# Side-chain chemistry of an antibody Fv against a UbiC transcription regulator-associated domain

The site posed a mixed chemical problem: acidic, basic and nonpolar side chains lay close together on helices and an adjoining loop, so a binder had to accommodate both charges while covering hydrophobic surface. The target was a UbiC transcription regulator-associated domain-containing protein from Sphingomonas. All structures and outcomes here were computed, and none was measured in an assay.

Target sequence: MYALYFRDLSSRESVTIHKSERLAMDELAARVRLGWLDTLGPRSLDPDVMISRYFETEPAYYSIVKISIRKRNQDI

Starting Fv: VH: QVQLQQSGAELARPGASVKLSCKASGYIFEVFKMNWVKQRTGQGLEWIGEILWFTGDTYYNEKFKGKATLTADKSSSTAYMQLSSLTSEDSAVYFCTRAIRTSGYFTYQIDYWGQGTLVTVSA VL: QAVVTQESALTTSPGETVTLTCRSSTGVDPDDYSANWVQEKPDHLFTGLIGGTSNRLPGVPARFSGSLIGDKAALTITGAQTEDEAIYFCALKDFRTLVFGGGTKLTVL

Predicted complex (target, then binder):
Amino acid sequence: MYALYFRDLSSRESVTIHKSERLAMDELAARVRLGWLDTLGPRSLDPDVMISRYFETEPAYYSIVKISIRKRNQDI
Amino acid sequence: QVQLQQSGAELARPGASVKLSCKASGYIFEVFKMNWVKQRTGQGLEWIGEILWFTGDTYYNEKFKGKATLTADKSSSTAYMQLSSLTSEDSAVYFCTRAIRTSGYFTYQIDYWGQGTLVTVSA
Amino acid sequence: QAVVTQESALTTSPGETVTLTCRSSTGVDPDDYSANWVQEKPDHLFTGLIGGTSNRLPGVPARFSGSLIGDKAALTITGAQTEDEAIYFCALKDFRTLVFGGGTKLTVL
């Protein structure tokens, strides 16, 4: 499982959970497309280029973290 | 119109390093990725790694981590692969090949291939 | 580590339809792959045919098509020609990883 943390150019934040890193990146790419600003220049069709350009400028930020589900031994 | 011109054959001794080049010419988009592929005589193709032209990010086949190092020089439109600590197992023809994505991470197209560079490692 | 399996050899005749297949040993969801088909002719002449599983690359004859059949990627040659005699590799792109199959030698008699 993978957690996508995303903060857009308006400082709005979200966290979403995905089965794979690719699915997390696909979601990120979709959000970047929806929030693309003309001031960033032409939007690339290549998701790696598009994402690189979007996150060059603060406050935009993202992080993807692999989540390990572990059974906790809760002594009670 | 896109052409990938690879550097000439290499003859090296065990333990040495070689640096192969792949020059892209013709109509070039900043968005492409360069892959490197190994073909040993009478054997199939092995993917070595990918460099993303725009970002410089690299992704390697685990088998080739520590063996291969991918770099690119945008000003000369040239991608490089360095092979280190050469052994006879590294004797092969090495290809560069271009890939692009047209939408999302599901779309990946391998379109142009270099002519190959023969590397021979002998004592 | 995934292994990509192809038929080792196939024989067809001019005008026939032949289908080559490509499968990952790990059973990764086909929706997670981007399949590519590449033709090798003598003297290491590699030509891309299909990318993105079904997209015919520019200049590739219309008789070549790519698809998914169950958990396999497929290359179909509809009306094979003698010049289609070659080795065909599939490559499966799983996010950042690319894996080539062993190649299928197609003979056209």

Numbering is sequential along each chain. Binder residues carry HC (heavy chain) or LC (light chain); unprefixed residues belong to the target.

## CDR-H2 and its neighbours

HC F54Y/R101I with LC D31N probably tightened binding. In CDR-H2, HC Y54 still lay against V49 and R53 but left S52. In CDR-H3, HC I101 covered P47 as the arginine had, without its charge. In CDR-L1, LC N31 lost the backbone hydrogen bond to R22, while LC D32 gained one. No mutation could be credited alone, and all three entered the current lead.

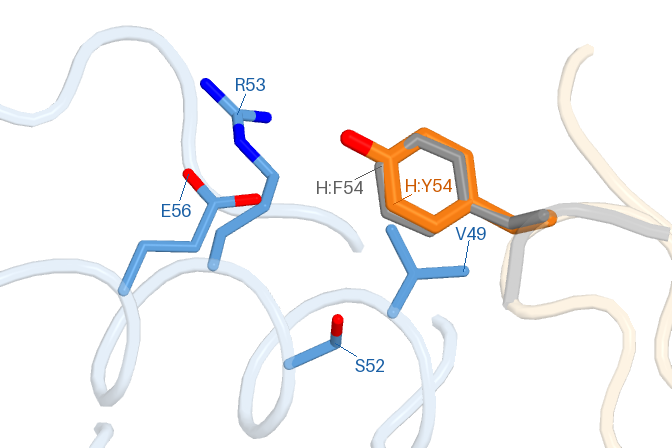
HC F54Y beside target V49, S52, R53 and E56, with the old side chain gray, the new one orange and target residues blue. These views use one predicted model apiece and draw its polar contacts as dashes; the description keeps to bonds found in a majority of the models.

With HC K33M/Y54L, binding was likely to be far poorer, and no reliable complex emerged. HC K33, in CDR-H1, had formed salt bridges with D46 and D48, which neutral methionine cannot make. Leucine also removed the ring beside V49 and R53. Either loss could have contributed.

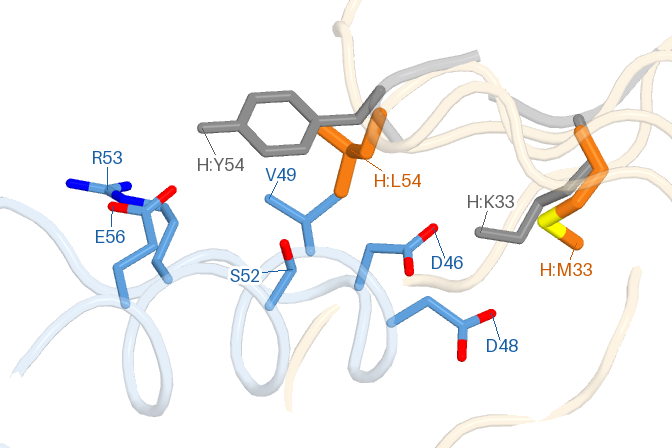
HC K33M/Y54L laid onto the earlier pose, near target D46, D48, V49 and R53.

HC T55V, compared with the current lead, was predicted to reduce affinity sharply, leaving the binder's placement uncertain. This CDR-H2 threonine had only grazed D48 and S52, so contacts did not explain the result. Valine is similar in size, suggesting that the hydroxyl supported the loop or suited its polar surroundings.

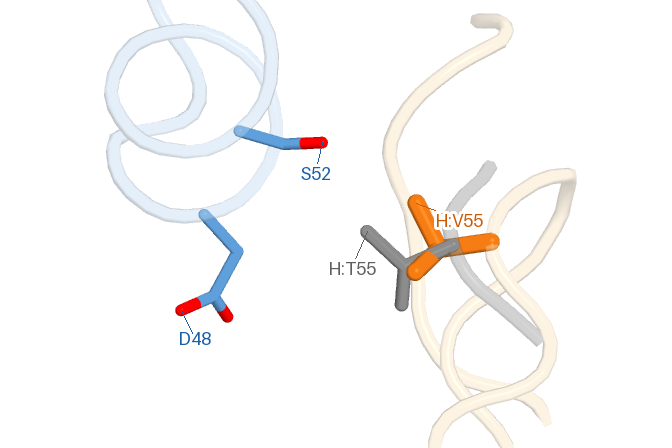
HC T55V laid onto the earlier pose, near target D48 and S52.

For HC E30S, modelled binding was about the same as the current lead's. The CDR-H1 glutamate had brushed L45 and serine made no lasting contact, so this charge appeared dispensable. The mutation was not retained.

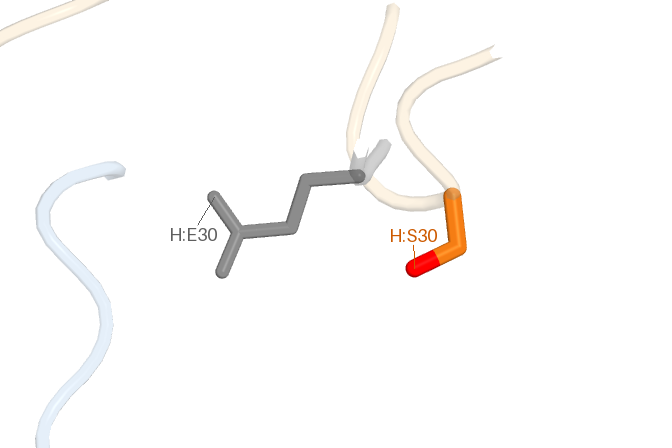
HC E30S, with the old binder laid onto the new pose and no target residue close enough to draw.

## The heavy-chain loops around P47 and D48

HC L52G/S103A/Y105F probably weakened binding greatly, and gave no dependable model. HC L52 had rested against D48, while HC S103 was peripheral. HC Y105, in CDR-H3, had covered R22, M25 and P47 and hydrogen-bonded to D48. Removing its hydroxyl and the leucine side chain plausibly left D48 poorly accommodated.

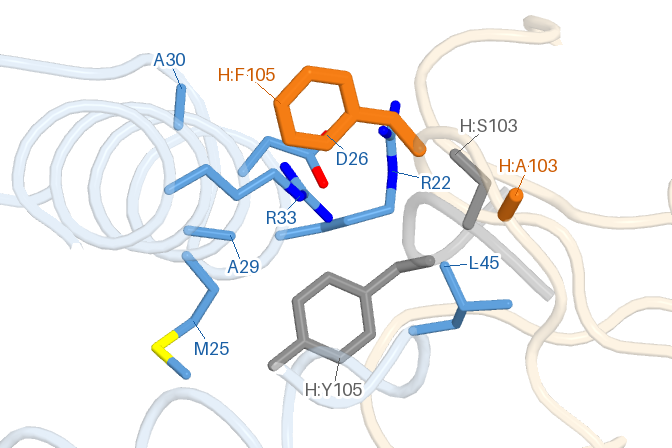
HC S103A/Y105F laid onto the earlier pose, near target R22, M25, D26 and R33.

Given HC Y54F/S103D, much poorer binding was expected. The binder adopted a different pose: HC F54 met V65 instead of V49 and R53, and HC D103 lay loosely near V15, T16 and R31. These contacts described the relocation without revealing its cause.

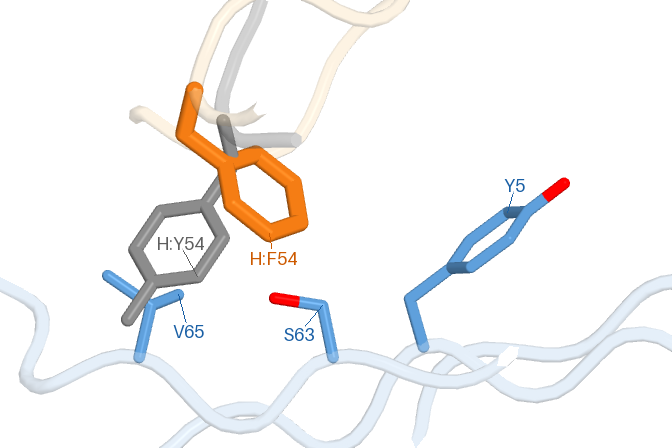
HC Y54F near target Y5, S63 and V65, with the old binder laid onto the new pose.

HC V31P/T107D with LC R96H was predicted to lower affinity steeply. HC P31 kept the V49 contact, and HC 107 had no steady contact before or after. In CDR-L3, the shorter, mostly neutral histidine lost the salt bridge from LC R96 to D48, a plausible cause. HC Y54 also lost contact with R53.

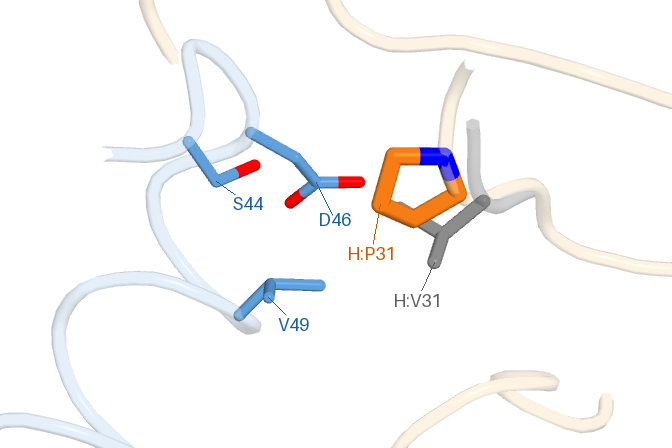
HC V31P beside target S44, D46 and V49.

As for HC I101G, computed binding was far looser, with no settled pose. Isoleucine had supplied nonpolar surface against the P47 ring. Glycine offered none and may also have made CDR-H3 too flexible.

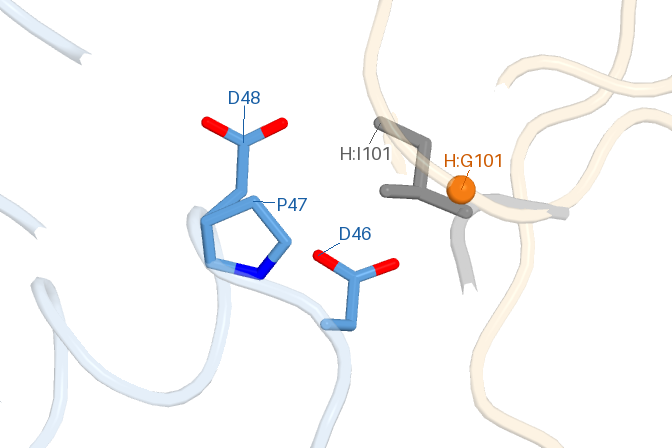
HC I101G laid onto the earlier pose, near target D46, P47 and D48.

## The R22 helix and the flanking contacts

LC D32F probably made binding much weaker. Aspartate had held R22 through a salt bridge and a backbone hydrogen bond; phenylalanine instead met R12 in a shifted pose. HC I101 lost P47, and HC Y105 lost R22 and M25. A bulky, uncharged ring apparently fitted this polar position badly.

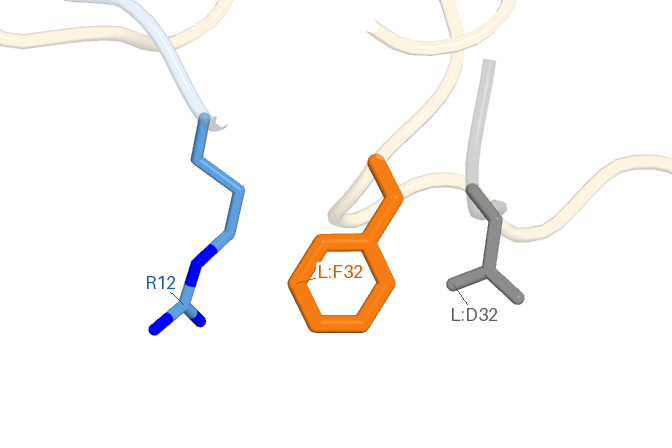
LC D32F near target R12, with the old binder laid onto the new pose.

With HC Y54K and LC F95I/R96K, binding was likely to be far worse, and no credible pose was found. HC K54 would bring positive charge toward R53. Isoleucine removed the CDR-L3 ring covering E21, R22 and M25, while LC K96 kept the charge facing D48 but changed its geometry. Their effects could not be separated.

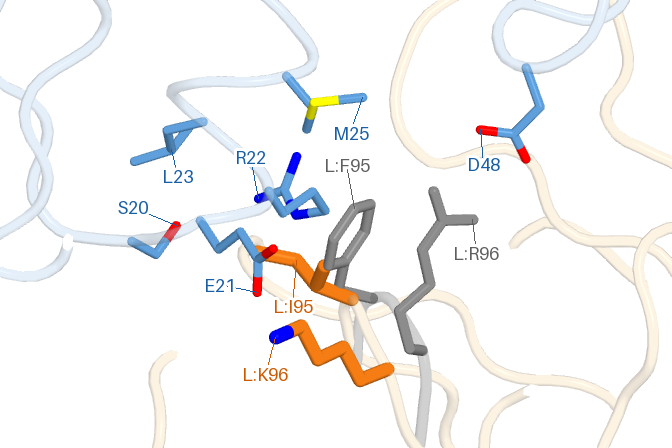
LC F95I/R96K laid onto the earlier pose, near target E21, R22, M25 and D48.

HC E30I/I101K was predicted to cut affinity heavily, leaving the complex unresolved. HC E30 had been marginal, which cast suspicion on replacing the branched side chain over P47. However, the starting arginine had also contacted P47, so positive charge alone was an incomplete explanation.

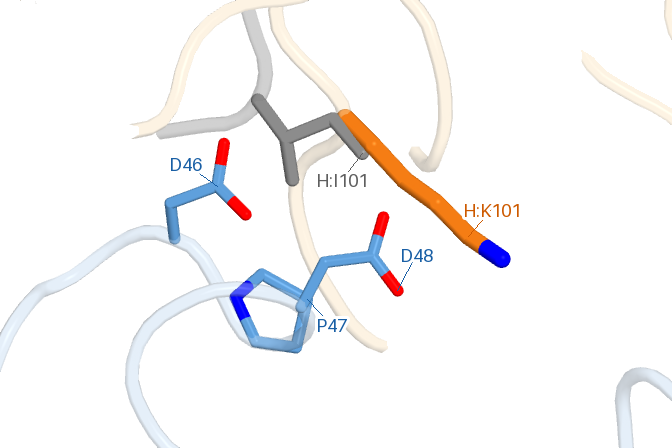
HC I101K laid onto the earlier pose, near target D46, P47 and D48.

For HC Y54F/I101N with LC F95Q, the models indicated much looser binding and no trustworthy arrangement. Polar amides replaced the hydrophobic groups against P47 and M25, plausibly weakening both patches. HC 54 lost only its hydroxyl.

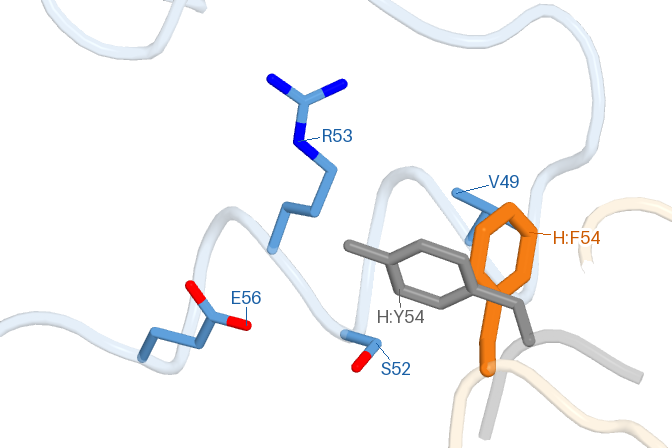
HC Y54F laid onto the earlier pose, near target V49, S52, R53 and E56.

## The edge formed by S44, V49 and R53

HC V31E/S103D probably strengthened binding. In CDR-H1, valine had only contacted V49; glutamate kept that contact, hydrogen-bonded to S44 and formed a salt bridge with R53. HC D103 merely skimmed L45, and LC D32 lost its backbone bond to R22. The contacts pointed to the glutamate, although it was not tested alone. This candidate became the current lead.

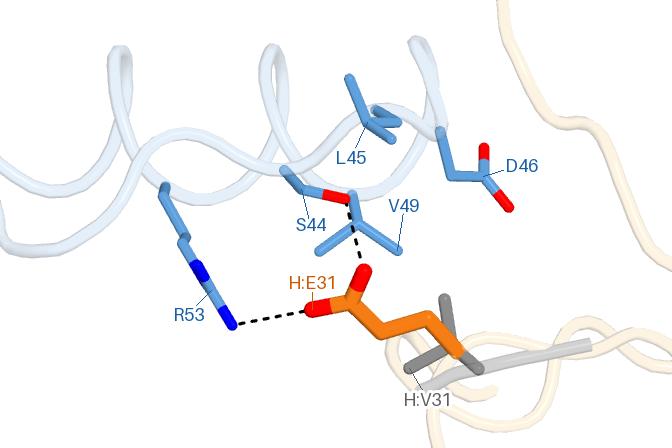
HC V31E among target S44, L45, D46, V49 and R53.

Given HC E31W/D103E/Y105I, far poorer binding was expected, and the pose could not be established. Tryptophan removed the charge facing R53, and isoleucine removed the ring and hydroxyl serving M25, P47 and D48. Either seemed more consequential than lengthening the peripheral HC D103.

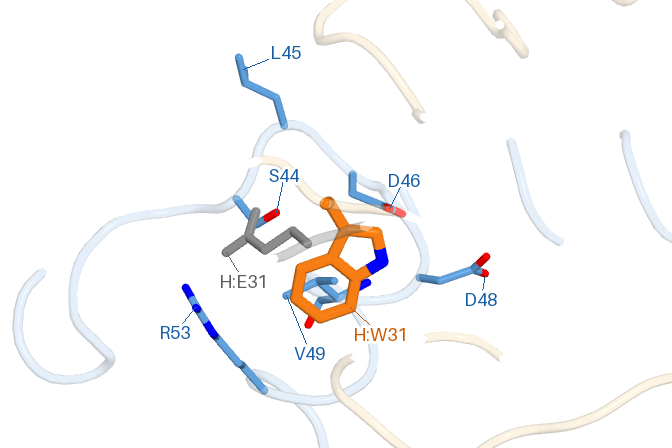
HC E31W laid onto the earlier pose, near target S44, V49 and R53.

HC Y54F/T102L with LC D32E was predicted to roughly preserve affinity. HC F54 stayed against V49 and R53 without tyrosine's hydrogen bond to R53, and HC 102 remained marginal beside L45. LC E32 stayed near R22 but lost the salt bridge. Neither lost bond appeared essential in this background, and the current lead was kept.

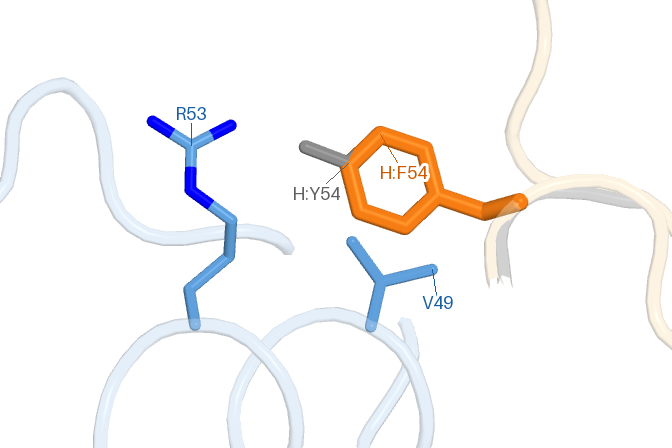
HC Y54F beside target V49 and R53.

As for HC E31D/Y54L with LC F95Y, computed binding was much looser. The shorter HC D31 retained S44 and V49 but no longer paired with R53, and HC L54 also lost R53. LC Y95 kept the phenylalanine's contacts. Releasing R53 from both sides was the likeliest explanation.

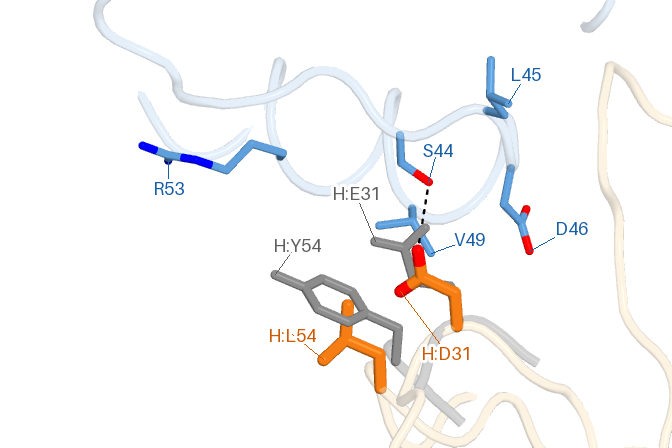
HC E31D/Y54L near target S44, V49 and R53.

HC W53P probably tightened binding. Neither residue at this CDR-H2 position made steady target contact, so proline may have acted through loop shape. HC L52 gained V49, while HC D103 and HC Y105 gained backbone hydrogen bonds to R33 and D26, respectively. HC E31 lost its V49 contact. The mutation was retained.

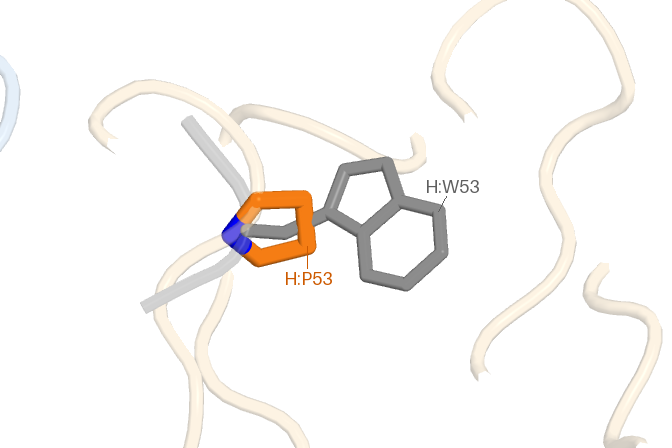
HC W53P, with no target residue close enough to draw.

## The whole interface

That last candidate was the best overall, carrying HC V31E/W53P/F54Y/R101I/S103D and LC D31N. It was predicted to bind far better than the starting Fv, with a confidently modelled interface.

Final Fv: VH: QVQLQQSGAELARPGASVKLSCKASGYIFEEFKMNWVKQRTGQGLEWIGEILPYTGDTYYNEKFKGKATLTADKSSSTAYMQLSSLTSEDSAVYFCTRAIITDGYFTYQIDYWGQGTLVTVSA VL: QAVVTQESALTTSPGETVTLTCRSSTGVDPNDYSANWVQEKPDHLFTGLIGGTSNRLPGVPARFSGSLIGDKAALTITGAQTEDEAIYFCALKDFRTLVFGGGTKLTVL

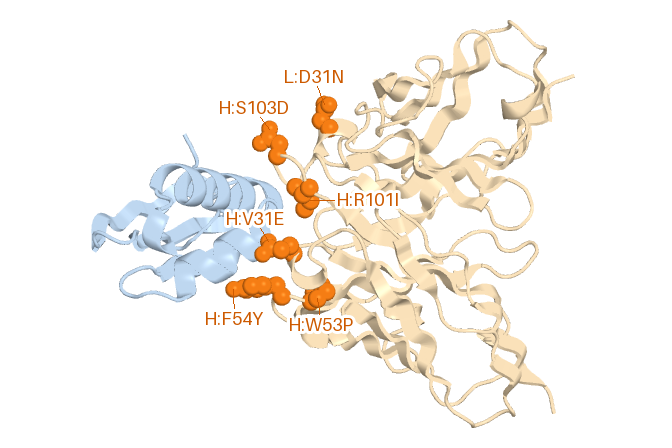
The final complex, with the target pale blue, the binder pale orange and side chains that differ from the start as orange spheres.

The predictions favored positive charge at the acidic centre, with HC K33 pairing with D46 and D48, and LC R96 with D48. Around it, they favored leucine at HC 52, isoleucine at HC 101 against P47, tyrosine at HC 105 spanning M25 to D48, and an aromatic ring at LC 95 over E21, R22 and M25. Most of these preferences rested on combined mutations.

At the edges, they favored an acid at LC 32 near R22 and an aromatic at HC 54 against V49 and R53; the final tyrosine also hydrogen-bonded to E56. Glutamate suited HC 31, although only its bond to S44 persisted in the final model. Proline at HC 53 and threonine at HC 55 were preferred despite little direct contact.

The clearest changes to avoid, each tested alone, were HC T55V, HC I101G and LC D32F. Candidates that removed the positive charges facing D48 or replaced the interface rings with nonaromatic side chains were also consistently disfavored.